Client: My target is a VOC domain-containing protein, possibly a single domain of it: MELGAFSVSLTVKDINKSKAFYENLGFQSFGGDPEQHWLIMKNGSCVIGLFQGMFEQNILTFNPGWNQEAENMDWFTDVRDLQKQLKEKGIKILSEADEAGEGPESFTIEDPDGNPILIDQHR

The starting nanobody is: QVQLVESGGGLVQAGGSLRLSCAASGSTSNLQLYGWYRQAPGKERELVAAIFNKVGETYYADSVKGRFTISRDNAKNTVYLQMNSLKPEDTAVYYCAAMSLSNYKEYWGQGTQVTVSS

In silico complex, binder last:
């Protein structure tokens, strides 16, 4: 099972302090606006998002159909098929993708410890 | 594309209530985070409340906790901000925003004015 590109959406208390911290780890700003309380940072293929005051749990995010550079892949498993396969494995889907149609869709799951995971297809 | 249209603003006396609506249309399936921001004259835009739709979390600025409630009607693709016990300092233009966490794409509404008189 291939889930696509990976990133972590981090909840932070002071986005400017967090931005400076991750810059010391070699991350650079890629998108967003700290004055709007969100910022996407990259270090090579490592992607993180910083979100000030928007949610309480860090979120693991996967993008079916994208490689780590957010470029379209020639072959991938559609998000709706991923959802079906996970249901067949007995995994509870918290917020379901609409199984009808094609194109962009998303669903969420939790791991056994309640860590949220977002599967977010943009193509 | 995504369009966000706010409504429900207006003039209200201190202690009163208003409900703001944000109707979302277009390619909205991948929008995971909806927020209400506000900007008072001469001040920076600030986040007031947020709802992470797919995970079911809500978040509030300290200044509005216990007074404001964010919610979503999935069937209508609409996000609400119920504002109770309004104070003059809540006077601002209120903006709805939506974003995808993974591609940092964000969309904004035009804003709706809320004025709280003493």
């Amino acid at each position: 099972m291939e889930l696509g590109a990976f990133s972590v959406s981090l909840t932070v208390k002071d986005i400017n302090k967090s931005k400076a911290f991750y810059e010391n780890l070699g991350f650079q700003s890629f998108g967003g606006d700290p004055e709007q309380h969100w910022l996407i940072m990259k270090n090579g293929s490592c992607v993180i998002g910083l979100f000030q005051g928007m949610f309480e749990q860090n979120i693991l995010t996967f993008n079916p159909g994208w490689n780590q550079e957010a470029e379209n892949m020639d072959w991938f498993t559609d998000v709706r098929d991923l959802q079906k396969q996970l249901k067949e494995k007995g995994i509870k889907i918290l917020s379901e993708a609409d199984e009808a149609g094609e194109g962009p869709e998303s669903f969420t799951i939790e791991d056994p410890d309640g860590n949220p995971i977002l599967i977010d297809q943009h193509r | 594309q995504v369009q966000l249209v706010e409504s429900g603003g207006g003039l209200v006396q201190a202690g009163g209530s208003l409900r703001l609506s944000c109707a979302a249309s277009g390619s909205t399936s991948n929008l995971q985070l909806y927020g209400w921001y506000r900007q008072a004259p001469g001040k920076e835009r600030e986040l007031v409340a947020a709802i992470f739709n797919k995970v079911g979390e809500t978040y509030y600025a300290d200044s509005v906790k216990g007074r404001f409630t964010i919610s979503r009607d999935n069937a209508k693709n609409t996000v609400y901000l119920q504002m109770n016990s309004l104070k003059p300092e809540d006077t601002a233009v209120y903006y709805c925003a939506a974003m995808s966490l993974s591609n940092y794409k964000e969309y904004w509404g035009q804003g709706t004015q809320v004025t709280v008189s003493s």

How does it sit?

Consultant: The structures and binding effects here are all computed; none is measured. Numbering runs sequentially along each chain, without an antibody scheme. The binder's Leu33, Leu47, Ala50, Tyr59 and Met99 gather around target Met54. CDR3 covers target Trp38, Phe51 and Ile40, CDR2 reaches target Ile59, Glu96 and Ser106, and CDR1 hydrogen-bonds to target Asp120 and His122.

Client: What does M99I/E106L do in CDR3?

Consultant: Met99 lies against target Trp38 and Met54, and Glu106 hydrogen-bonds to that tryptophan. The pair is expected to enhance affinity greatly and becomes the best design so far. Ile99 keeps both partners, while Leu106 rests on target Gln36 and Trp38. Nonpolar cover may suit the indole better than a charge, though neither mutation can be credited alone.

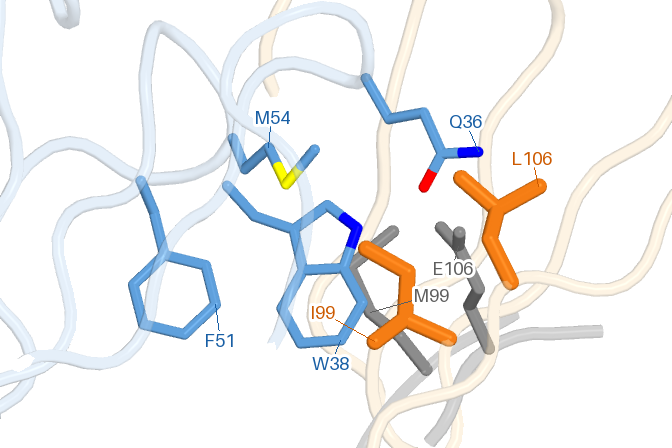
M99I/E106L beside target Gln36, Trp38, Phe51 and Met54, with old side chains gray, new ones orange and target residues blue. Only one of the repeated predictions is pictured each time, with dashes for its possible hydrogen bonds; only those that persist from model to model count as bonds in the text.

Client: Building on that, what about V55S?

Consultant: In this design, CDR2's Val55 touches target Ile59. Predicted affinity is far lower with serine, and no reliable pose emerges. A small polar group probably cannot replace valine at this hydrophobic spot.

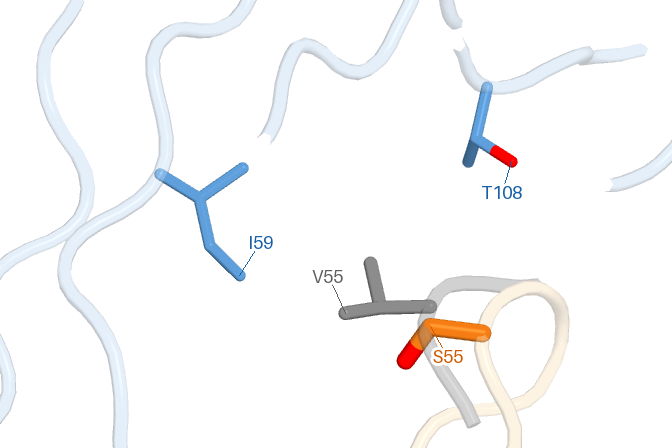
V55S overlaid on the earlier pose, near target Ile59 and Thr108.

Client: And T58I/Y104R?

Consultant: Thr58 in CDR2 only grazes target Glu56, while CDR3's Tyr104 lies across target Phe30, Gly31, Trp38 and Ile40. This mutant underperforms in silico. Ile58 stays peripheral, and Arg104 retains only target Phe30 and Gly31. A charge may suit this nonpolar patch poorly, but the mutations' effects cannot be separated.

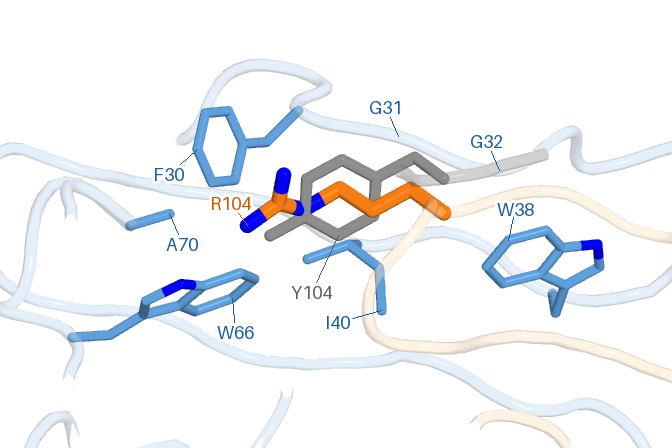
Y104R near target Phe30, Gly31, Trp38 and Ile40.

Client: How does Q32F compare?

Consultant: Gln32 in CDR1 hydrogen-bonds to target Ser106 and Asp120. Predicted affinity is about unchanged, so glutamine stays. The ring instead meets target Phe51, Phe55 and Leu118, and that packing plausibly offsets the lost hydrogen bonds.

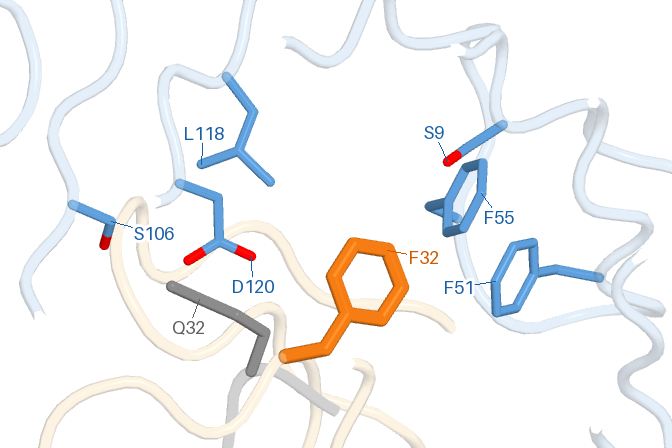
Q32F among target Phe51, Phe55, Ser106, Leu118 and Asp120.

Client: What happens with E57K/K105H?

Consultant: CDR2's Glu57 leans on target Phe55 and hydrogen-bonds to the backbone of target Glu56; CDR3's Lys105 just brushes target Trp38. The predicted effect is negative. Lys57 trades its contacts for a hydrogen bond to target Gln57, and His105 remains marginal. Losing the backbone bond may matter, though the histidine could contribute.

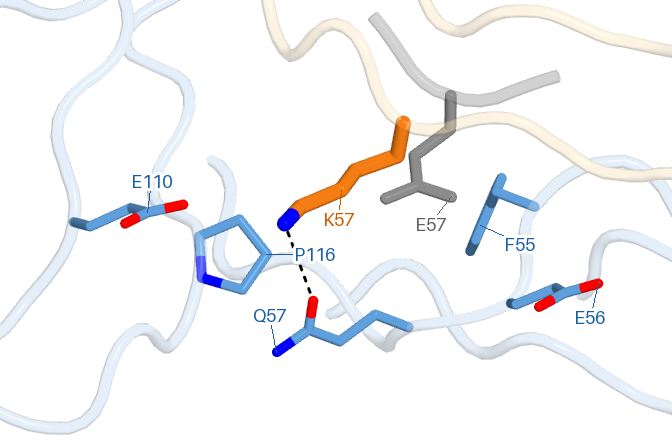
E57K beside target Phe55, Glu56 and Gln57.

Client: And E57Q/L106Q?

Consultant: That replaces the same glutamate, plus the leucine on target Gln36 and Trp38. The mutant performs about equally in silico and is not kept. The binder's Gln57 preserves the old contacts and adds target Gln57, while its Gln106 packs against and hydrogen-bonds to target Trp38. Neutral amides seem acceptable at both sites, unless a gain masks a loss.

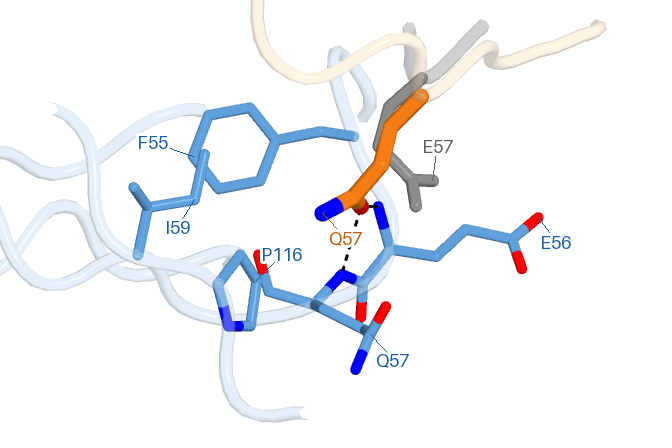
E57Q beside target Phe55, Glu56 and Gln57.

Client: What about L106F?

Consultant: Again the leucine against target Gln36 and Trp38 is replaced. This is a far poorer predicted binder, with no trustworthy placement. Since glutamate, leucine and glutamine all fit, the rigid ring is probably too bulky.

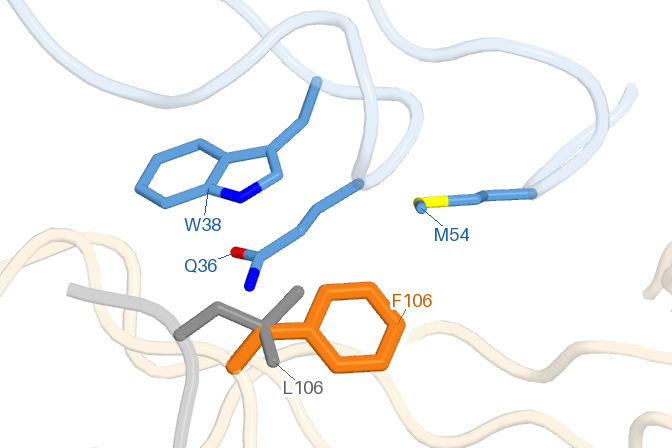
L106F near target Gln36, Trp38 and Met54.

Client: How does F52P fare?

Consultant: Phe52 in CDR2 nestles against target Phe55, Ile59 and Leu118. Proline is expected to reduce affinity sharply, and the pose becomes uncertain. It removes a large hydrophobic surface and may also distort the backbone.

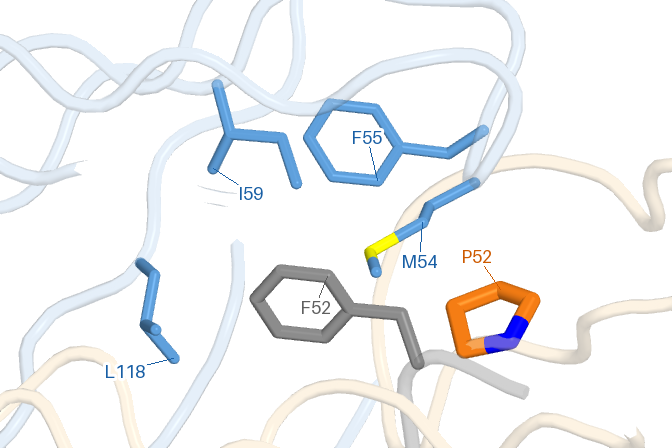
F52P near target Met54, Phe55, Ile59 and Leu118.

Client: And its neighbor, with N53R?

Consultant: Asn53 has no consistent contact with the target. The mutant is a better predicted binder and becomes the best design so far. Arg53 only skims target Ser106, against which the binder's Lys54 now packs. Extra positive charge near target Glu105 might help, but the contacts give no firm explanation.

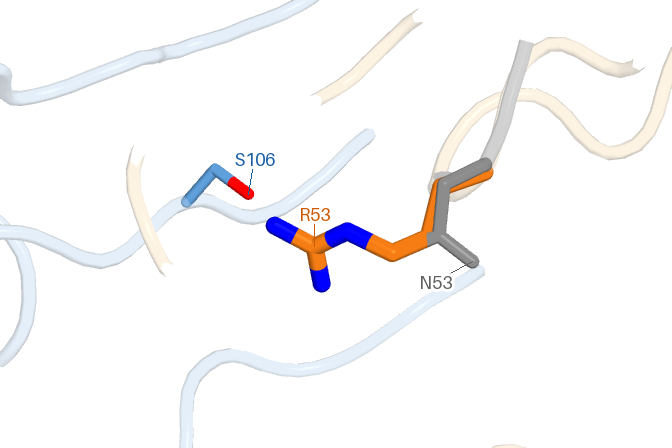
N53R beside target Ser106.

Client: With Arg53 in place, what does L33F do?

Consultant: CDR1's Leu33 sits among target Phe51, Met54 and Phe55. Predicted affinity drops. Phenylalanine reaches the same residues, but the binder's Leu101 loses target Phe51, so the larger ring may crowd a site leucine already fills.

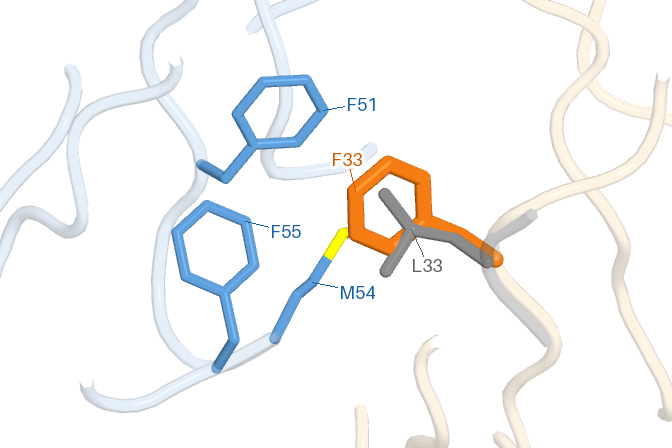
L33F among target Phe51, Met54 and Phe55.

Client: What about F52L?

Consultant: This replaces the ring lying on target Phe55, Ile59 and Leu118. It underperforms in silico. Of those partners, leucine keeps only Phe55, suggesting that the site needs reach as well as hydrophobicity.

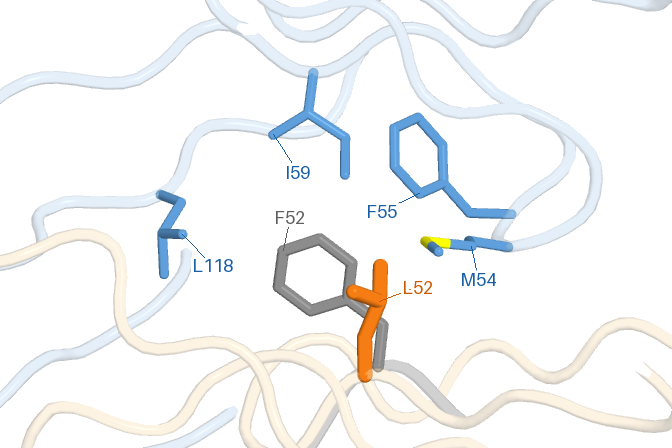
F52L near target Met54, Phe55, Ile59 and Leu118.

Client: And N30S/K54Q?

Consultant: CDR1's Asn30 touches target Pro104 and hydrogen-bonds to target His122. CDR2's Lys54 forms a salt bridge with target Glu105 and hydrogen-bonds to the backbone of target Glu96 and Ser106. The pair is expected to reduce affinity. Ser30 has no stable partner, and Gln54 bonds to target Ser95 and Ser106 without the salt bridge. Either loss could be responsible.

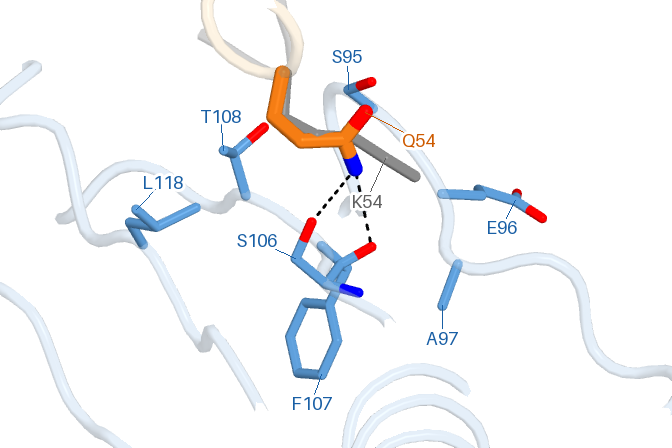
K54Q near target Ser95, Glu96, Ser106 and Leu118.

Client: What if the combination is F52L/K54Q?

Consultant: That removes both the ring on the target's hydrophobic patch and the lysine paired with target Glu105. The predicted effect is strongly negative. Leu52 hardly reaches target Ile59, and Gln54 again bonds to target Ser95 and Ser106. The drop exceeds that for F52L alone, suggesting the lysine matters, even though the binder's Arg53 takes over the salt bridge.

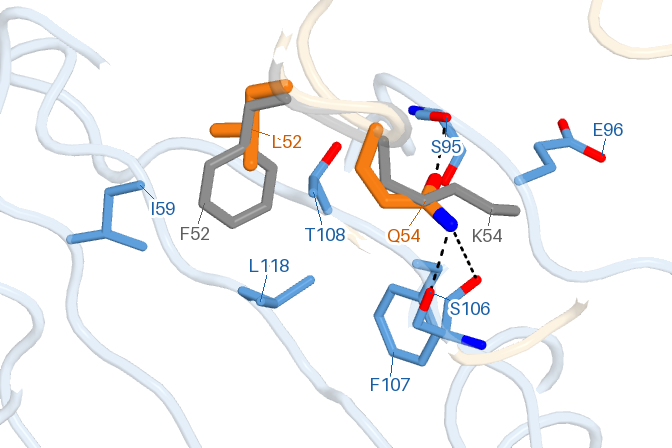
F52L/K54Q near target Ile59, Ser95, Glu96 and Ser106.

Client: How about Y104L?

Consultant: Tyr104 spans target Phe30, Gly31, Trp38 and Ile40. No clear change in affinity is predicted, so tyrosine stays. Leucine gives up only Ile40 among these, and the binder's Ser102 picks up target Trp66. Nonpolar cover appears sufficient without an aromatic ring.

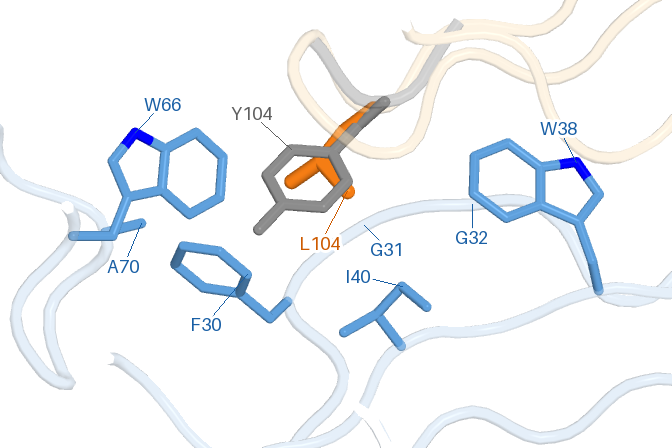
Y104L near target Phe30, Gly31, Trp38, Ile40 and Trp66.

Client: And L31V?

Consultant: Leu31 in CDR1 makes no lasting target contact. Valine outperforms it in silico and is kept. It makes no lasting contact either, though elsewhere the binder's Leu47 gains target His37 and its Glu57 regains target Phe55. A shift in loop shape is possible, but the contacts leave the cause open.

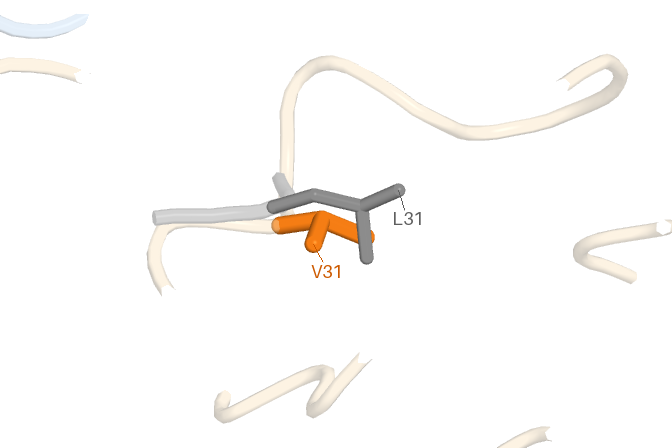
L31V, with no target residue close enough to be drawn.

Client: Which design is best overall?

Consultant: The one carrying L31V/N53R/M99I/E106L. It is a far better predicted binder than the start, with a moderately confident modelled interface. Its sequence is: QVQLVESGGGLVQAGGSLRLSCAASGSTSNVQLYGWYRQAPGKERELVAAIFRKVGETYYADSVKGRFTISRDNAKNTVYLQMNSLKPEDTAVYYCAAISLSNYKLYWGQGTQVTVSS

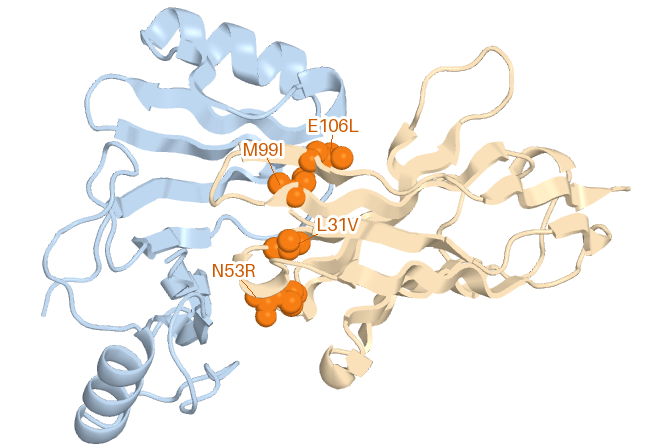
The final complex, with the target pale blue, the binder pale orange and side chains differing from the start as orange spheres.

Client: So what does this target want from a binder?

Consultant: The predictions favor well-fitted hydrophobic cover on target Trp38, Phe51, Met54, Phe55 and Ile59. On the binder, that means leucine at 33, phenylalanine at 52, valine at 55, and Ile99 together with Leu106. Binder position 104 accepts tyrosine or leucine, and 32 accepts glutamine or phenylalanine.

At the polar edge they favor the binder's Lys54 facing target Glu105, and a residue at 57 that reaches the target's Glu56 backbone. The binder's Arg53 and Val31 also raise predicted affinity, with little or no direct contact.

They argue against phenylalanine at binder positions 33 and 106, leucine or proline at 52, and serine at 55. Ser30, Gln54, Lys57 and Arg104 on the binder also look unfavorable, although each appears only alongside another mutation.